The target is a putative response regulator receiver, a CheY-like protein from Rhizobium radiobacter. The site is a mostly helical surface where a small hydrophobic patch lies beside acidic side chains.

Target sequence: MRNERHLPKKILIVEDEWLLASELARHVKGAGYEVVGPVPTTADAAERIDDDPPDAAILDVQLDGETTFSLAADLSVLGIPFFFLTGHTEKDYPQLEGRVILSKPAEVSQVLQTLANLVGDH

Starting binder, a 90-residue minibinder: SERKERIKRIVRLLVSIAESIGLSSSSDYYEDFIEEVKRFLGEEYGFSDEEIKEIARALVRYFRRAAGKSDEEEKREILEEVLEEIGEEL

Backbone model:
Amino acid sequence: MRNERHLPKKILIVEDEWLLASELARHVKGAGYEVVGPVPTTADAAERIDDDPPDAAILDVQLDGETTFSLAADLSVLGIPFFFLTGHTEKDYPQLEGRVILSKPAEVSQVLQTLANLVGDH
Amino acid sequence: SERKERIKRIVRLLVSIAESIGLSSSSDYYEDFIEEVKRFLGEEYGFSDEEIKEIARALVRYFRRAAGKSDEEEKREILEEVLEEIGEEL
């Protein structure tokens, strides 16, 4: 096997807005990552994490009818790094205190830099 | 194996404790509780990082599957399924 380090890092995307999810996935794949999902619900995300744990995750805070804070707690407990990509702030949700957050709209370069920092791509 | 059985015993204990205090993945203290348990297992009982990952994964599986269930027999069946899955990825 000639590429011994180095299957692509797997990035879970949890976002219920179809166009944004598709655009994020395209950019993340284009940067050399494997995308898990995107998935629109925490239940779908939990199944993906259980079946094939990702190396990192990008979470929207607010999905249709739920938030991702419980999922984020599970990721933290599992040692899977993540950040929120959201239009919300700590003033909207105290649960964001101490979390890594990128505000929507975010530049693709900011998303990819944040991912690289999380997965240790230097 | 002895390693697998050791992990199963600790997961059973931790689930029992969590159930007795009403802990769930939606509890305000869920993350803090699990992180303190992980630290304790590593520092005081010498579980390896890999063993602690297995224990944490089993706990997350249990709490996700048991979420919203009140039937004790159903929760016991869920726990047994989770315990049998320990080590399947190894």

The target's A73, V77 and L78 form the patch, with D50 and D74 supplying negative charge and S76 and R99 offering other polar partners. The binder faces it mainly with helices 2 and 3. Every structure and binding outcome here comes from computation, not experiment. Each candidate adds mutations to the baseline, the best binder so far, and is compared with it.

## Candidate 1: position 25

The binder's loop residue S25 makes a backbone hydrogen bond to the target's S70. Does S to D at position 25 gain or lose affinity?

Result: It loses predicted affinity, and the baseline stays. The complex cannot be modelled reliably, so repulsion from the acidic site is only a guess at the cause.

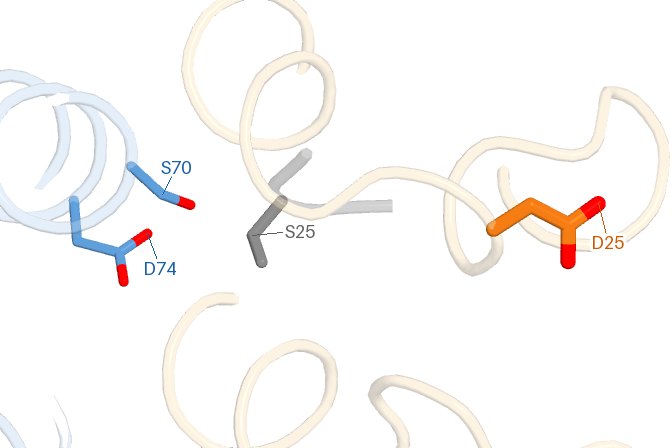
S to D at position 25, overlaid on the earlier pose, with the old side chain gray, the new one orange and the target's S70 and D74 blue. Each close-up shows one of several predicted models, with close polar atoms joined by dashes; some don't hold up in repeat predictions, and the text doesn't count them.

## Candidate 2: position 56

In binder helix 3, A56 only grazes the target's V77 and L78. Does A to V at position 56 improve the fit?

Result: Yes, predicted binding improves, and this becomes the baseline. V56 rests against target V77, probably filling space that alanine leaves open. The binder's E31 also shifts its packing from target S76 to V77.

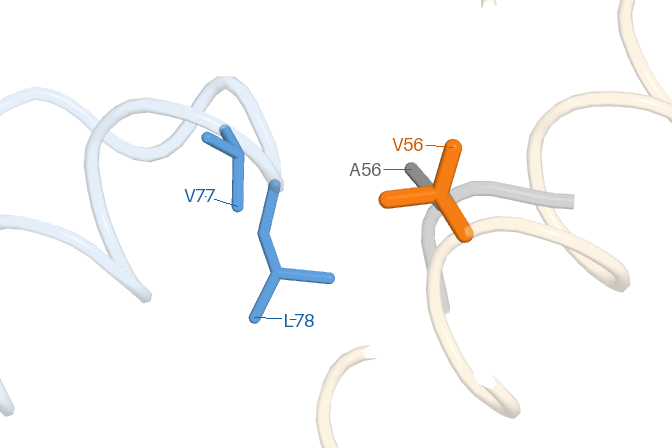
A to V at position 56, beside the target's V77 and L78.

## Candidate 3: positions 7 and 35

The binder's I7, in helix 1, has no lasting target contact, while E35, in helix 2, brushes target S76 and V77. How would binding shift with I to V at position 7 and E to N at position 35?

Result: It is predicted to strengthen, and both mutations carry forward. N35 only skims target V77, and binder Y30 stops packing against that residue. The contacts do not explain the gain.

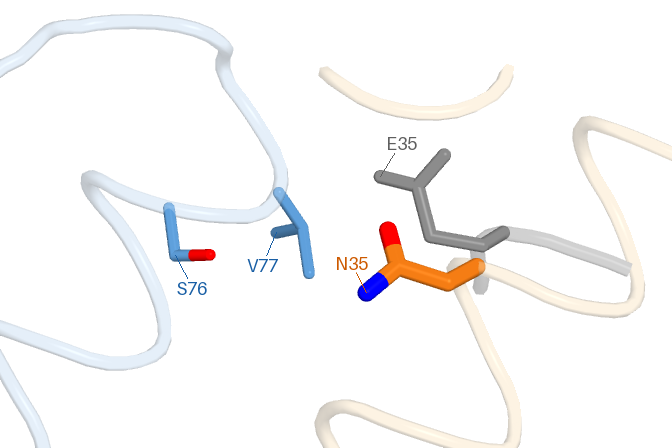
E to N at position 35, near the target's S76 and V77.

## Candidate 4: position 29

Y29 sits in a binder loop without a regular partner on the target. Does Y to E at position 29 help or harm?

Result: Neither, really, in the prediction, so the baseline stays. E29 also leaves the target alone, which may be why such different chemistry is tolerated.

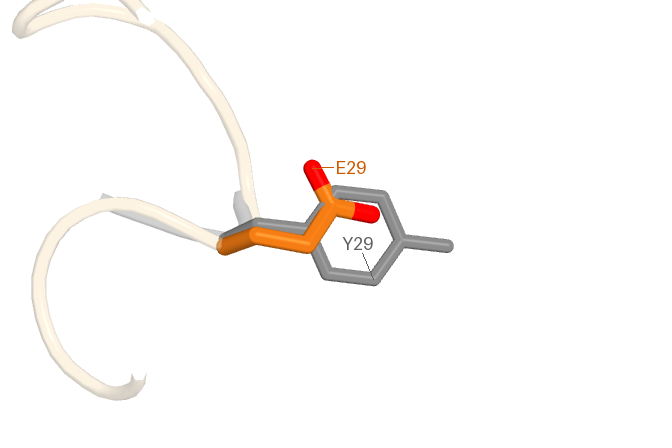
Y to E at position 29, with no target residue close enough to draw.

## Candidate 5: positions 57 and 60

In binder helix 3, R57 grazes target L78, and V60 nestles against target D74 and L78. Does the binder gain or lose affinity with R to K at position 57 and V to L at position 60?

Result: It loses much of its predicted affinity, and both are dropped. K57 brushes target D50 and L60 adds contact with V77, but binder V56 and R61 lose their packing on V77 and D50, respectively. Leucine may crowd its neighbours away, though the mutations' effects cannot be separated.

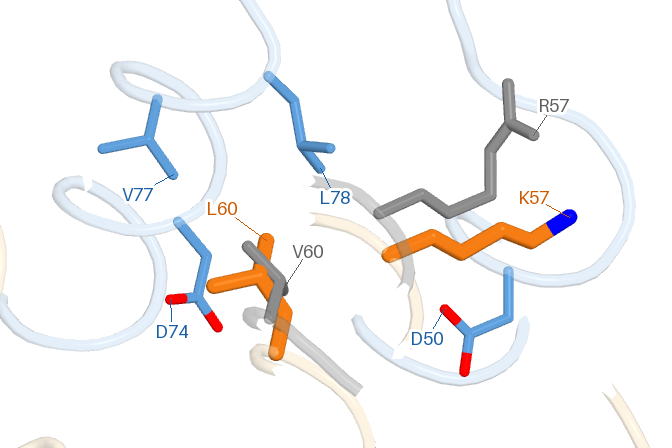
V to L at position 60 and R to K at position 57, with target D50, D74, V77 and L78.

## Candidate 6: positions 13 and 21

Neither L13 nor I21, in binder helix 1, holds a target contact. Do L to I at position 13 and I to L at position 21 improve complementarity?

Result: No, predicted binding is about the same, and neither is kept. Both residues remain hydrophobic and outside the interface.

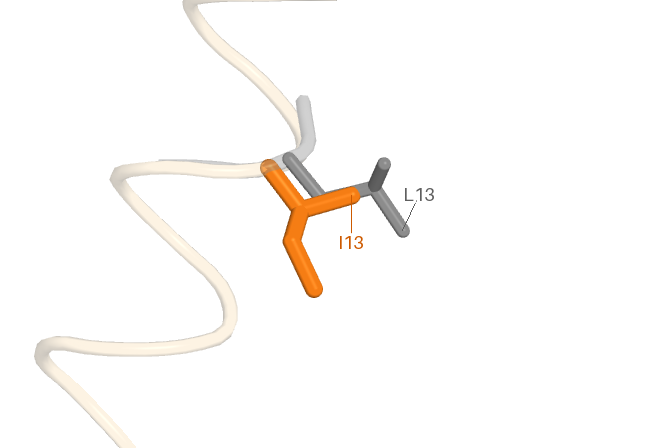
L to I at position 13, with no target residue in drawing range.

## Candidate 7: positions 31 and 61

E31, in binder helix 2, lies against target A73 and V77, hydrogen-bonds to S76 and forms a salt bridge with R99. Binder R61, in helix 3, packs and pairs its charge with target D50. How would binding shift with E to I at position 31 and R to S at position 61?

Result: It is predicted to weaken sharply, and the baseline stays. No dependable pose emerges. Neither replacement can form a salt bridge, a plausible reason for the loss.

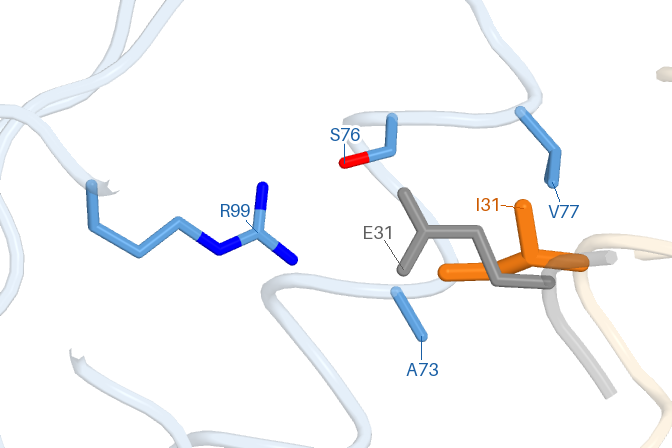
E to I at position 31, with the target's A73, S76, V77 and R99.

## Candidate 8: positions 38 and 56

K38, in binder helix 2, hydrogen-bonds to the backbone of target V77, the residue that binder V56 leans on. Do K to L at position 38 and V to I at position 56 help or harm?

Result: They harm predicted binding and are discarded. I56 reaches target V77 and L78, binder Y30 gains packing on V77, and binder R64 gains a salt bridge to D74. However, L38 disengages, and the lost hydrogen bond may outweigh those additions.

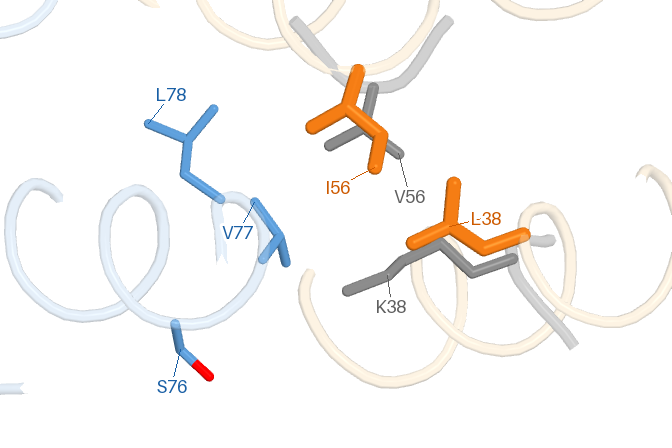
V to I at position 56 and K to L at position 38, with target S76, V77 and L78.

## Candidate 9: positions 37 and 54

The binder's V37, in helix 2, and E54, in helix 3, make no persistent target contact. Is affinity gained or lost with V to A at position 37 and E to Y at position 54?

Result: Predicted affinity rises, and both join the baseline. Neither new residue engages the target, so the effect may be indirect, perhaps through how the helices settle together.

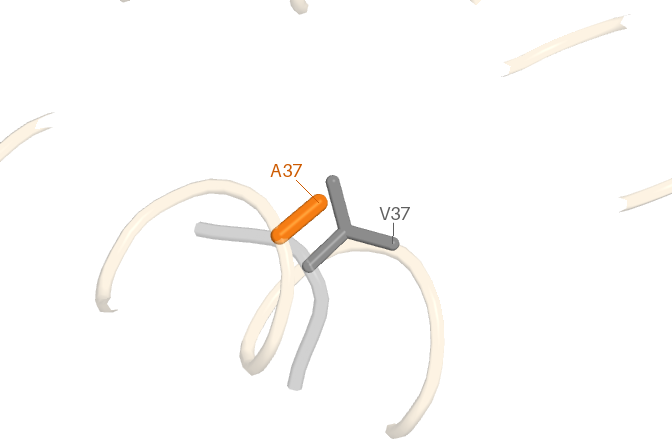
V to A at position 37, with no target residue near enough to show.

## Candidate 10: positions 30 and 56

Y30, in binder helix 2, rests on target A73 and hydrogen-bonds to D74. Binder V56 now meets both V77 and L78. Do Y to A at position 30 and V to I at position 56 improve the fit?

Result: No, predicted binding is far worse, and the baseline holds. A30 loses hold of the target, while I56 retains only V77. Removing tyrosine's ring and hydroxyl probably matters, but isoleucine may contribute.

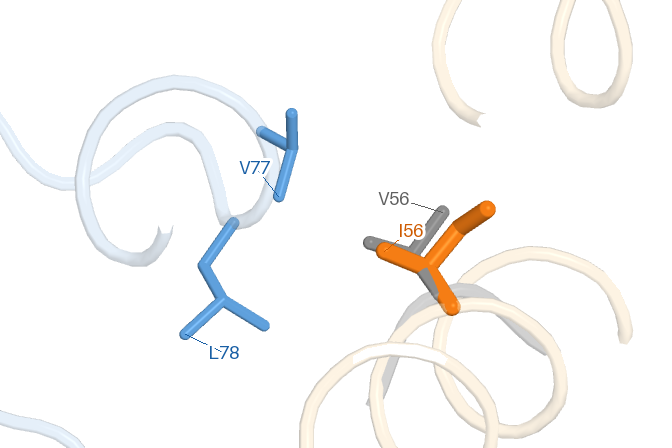
V to I at position 56, beside the target's V77 and L78.

## Candidate 11: positions 31 and 34

Binder E31 contacts target A73, S76, V77 and R99, and I34, a turn along helix 2, sits against V77. How would binding shift with E to Q at position 31 and I to L at position 34?

Result: It is predicted to weaken greatly, so neither is kept. Both new residues touch target V77, but Q31 lacks the bonds to S76 and R99, and it and binder Y30 lose A73. Glutamine resembles glutamate in size, suggesting that charge matters, although L34 could share the blame.

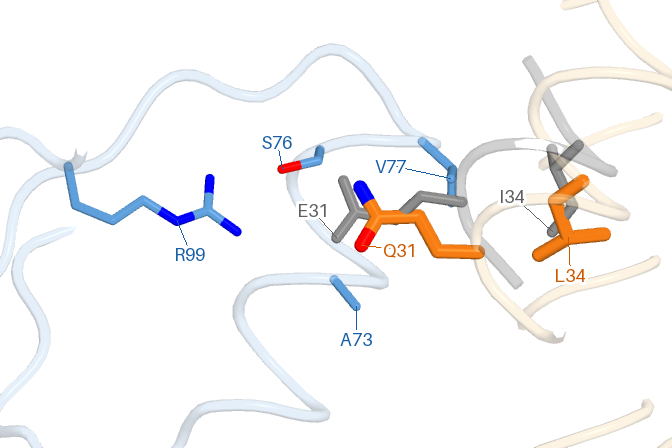
E to Q at position 31 and I to L at position 34, with target A73, S76, V77 and R99.

## Candidate 12: position 31

Binder E31 lies across target A73 and V77 while bonding to S76 and R99. Does E to Y at position 31, on its own, help or harm?

Result: It severely harms predicted binding and is dropped. Y31 covers target A73, D74 and V77 and hydrogen-bonds to D74 and the S70 backbone. Yet the S76 and R99 links vanish, and binder Y30 loses A73 and D74. The new ring seems to take over its neighbour's partners while abandoning glutamate's polar ones.

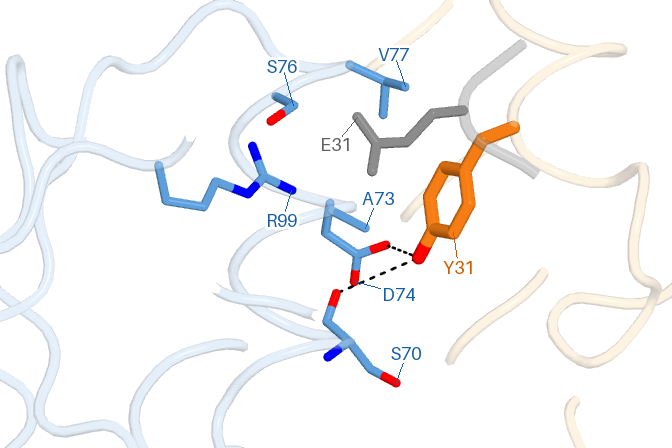
E to Y at position 31, with target S70, A73, D74, S76, V77 and R99.

## Candidate 13: positions 35 and 64

Binder N35 skims target V77, while R64, in helix 3, lies against target A46 and forms a salt bridge with D50. Is affinity gained or lost with N to F at position 35 and R to Y at position 64?

Result: Predicted affinity falls steeply, and the baseline stays. The pose is too uncertain to read. Losing a positive charge beside D50 is one possible cause, and the added aromatic bulk is another.

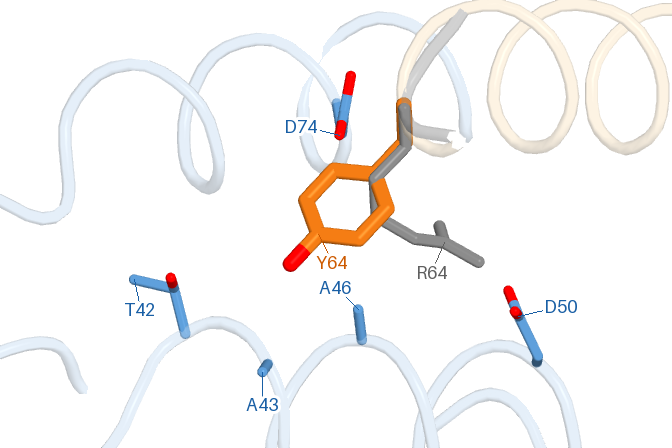
R to Y at position 64, overlaid on the earlier pose near target T42, A43, A46, D50 and D74.

## Candidate 14: positions 30 and 65

Binder Y30 engages target A73 and D74, and R65, in helix 3, forms a salt bridge with target D50. Do Y to Q at position 30 and R to K at position 65 improve complementarity?

Result: No, modelled binding is much worse, and both are rejected. Neither replacement holds a target contact, though binder R57 gains packing on target P53. Glutamine lacks the ring, and lysine, although positive, may lack arginine's reach and bonding geometry.

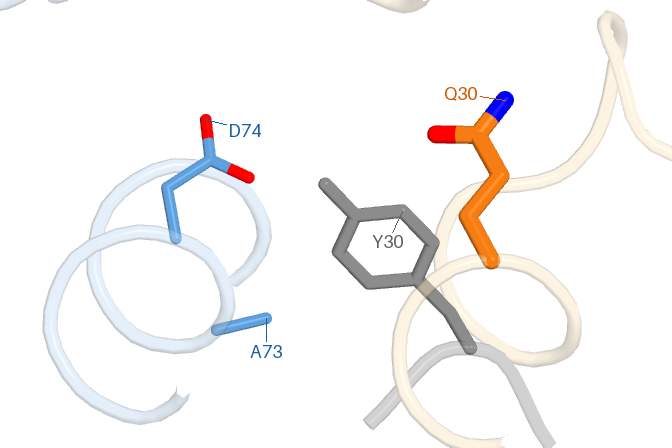
Y to Q at position 30, with the target's A73 and D74.

## Candidate 15: position 30

Binder Y30 combines packing against target A73 with a hydrogen bond to D74. How would binding shift with only Y to L at position 30?

Result: It is expected to weaken, so tyrosine stays. Like alanine and glutamine, leucine makes no lasting target contact here. The position appears to need a long aromatic side chain with a hydrogen-bonding tip.

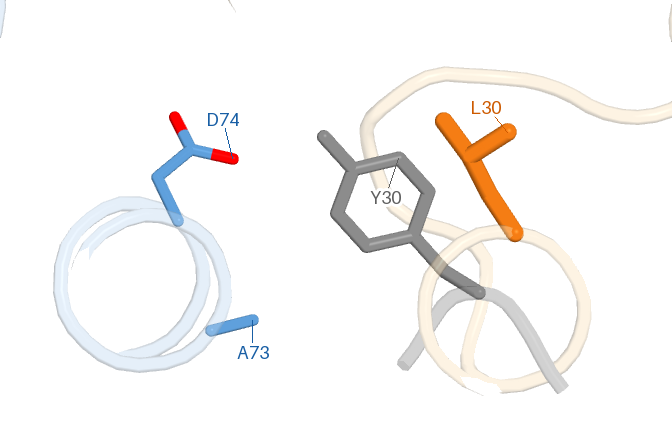
Y to L at position 30, with the target's A73 and D74.

## Candidate 16: positions 31 and 65

Binder E31 pairs with target R99 and contacts A73, S76 and V77, while binder R65 pairs with D50. Do E to A at position 31 and R to N at position 65 help or harm?

Result: They harm predicted binding badly, and the baseline holds. A31 merely brushes target V77, and N65 has no stable partner. Losing salt bridges on both sides of the site is the likely cause.

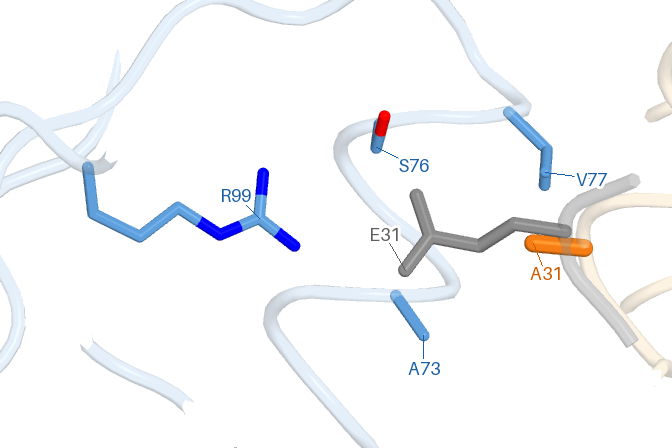
E to A at position 31, with the target's A73, S76, V77 and R99.

## Candidate 17: positions 34 and 64

Binder I34 rests on target V77, and binder R64 touches A46 and pairs with D50. Is affinity gained or lost with I to L at position 34 and R to E at position 64?

Result: The predicted loss is large, and neither is kept. There is no trustworthy pose, but glutamate would plausibly repel target D50. The part played by L34 remains unresolved.

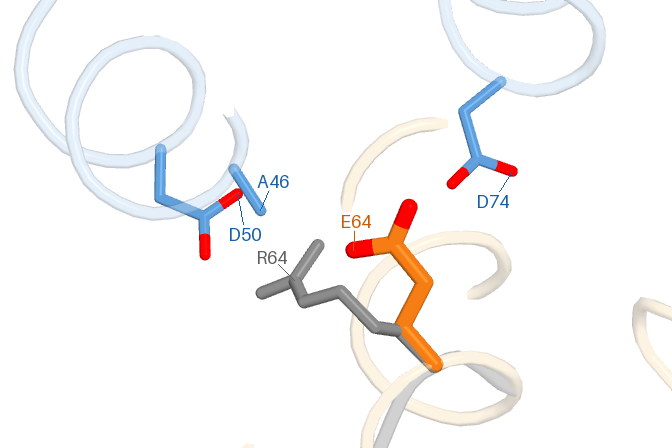
R to E at position 64, overlaid on the earlier pose near target A46, D50 and D74.

## Candidate 18: positions 18 and 71

The binder's A18, in helix 1, and D71, in a loop, have no sustained target contact. Do A to G at position 18 and D to S at position 71 improve the match to the target?

Result: Yes, predicted binding improves, and both are kept. Neither new residue engages the target, so contacts offer no explanation. Shedding a negative charge might suit an acidic site, but that is speculation.

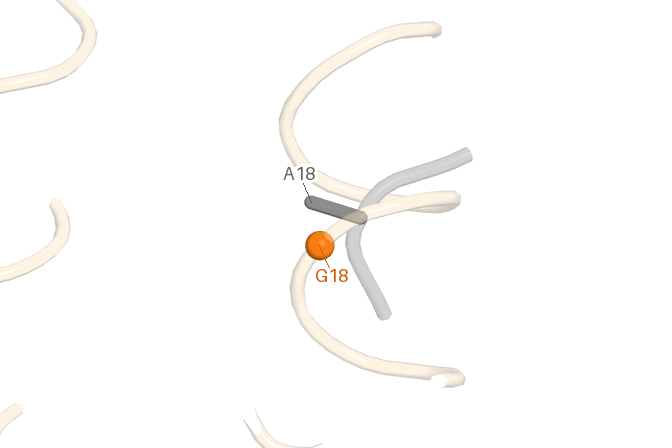
A to G at position 18, with no target residue close enough to draw.

## What this target wants

Candidate 18 is the best design overall, with far better predicted binding than the start. It carries V7, G18, N35, A37, Y54, V56 and S71, and its interface is modelled with confidence.

Final sequence: SERKERVKRIVRLLVSIGESIGLSSSSDYYEDFINEAKRFLGEEYGFSDEEIKYIVRALVRYFRRAAGKSSEEEKREILEEVLEEIGEEL

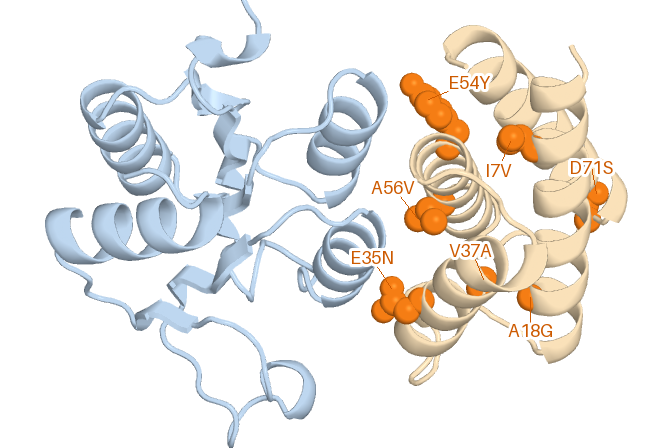
The final complex, with the target pale blue, the binder pale orange and side chains that differ from the start as orange spheres.

On binder helix 2, the predictions favor tyrosine at position 30 for target A73 and D74, and glutamate at 31 for target S76 and R99. These preferences have the clearest support, since replacing either alone weakens predicted binding.

Around the target's V77 and L78, they favor branched hydrophobic binder residues, I34, V56 and V60, with K38 bonding to the V77 backbone. Valine at 56 is the only gain traced to a single mutation. Near target D50, they favor arginines at binder positions 61, 64 and 65, though each is changed only alongside another mutation.

The predictions argue against removing or reversing those charges and, more tentatively, against enlarging V56 or V60 or putting leucine at 34 or 38. Changes outside the main contacts can also improve computed binding, in designs that keep this hydrophobic centre and its flanking salt bridges intact.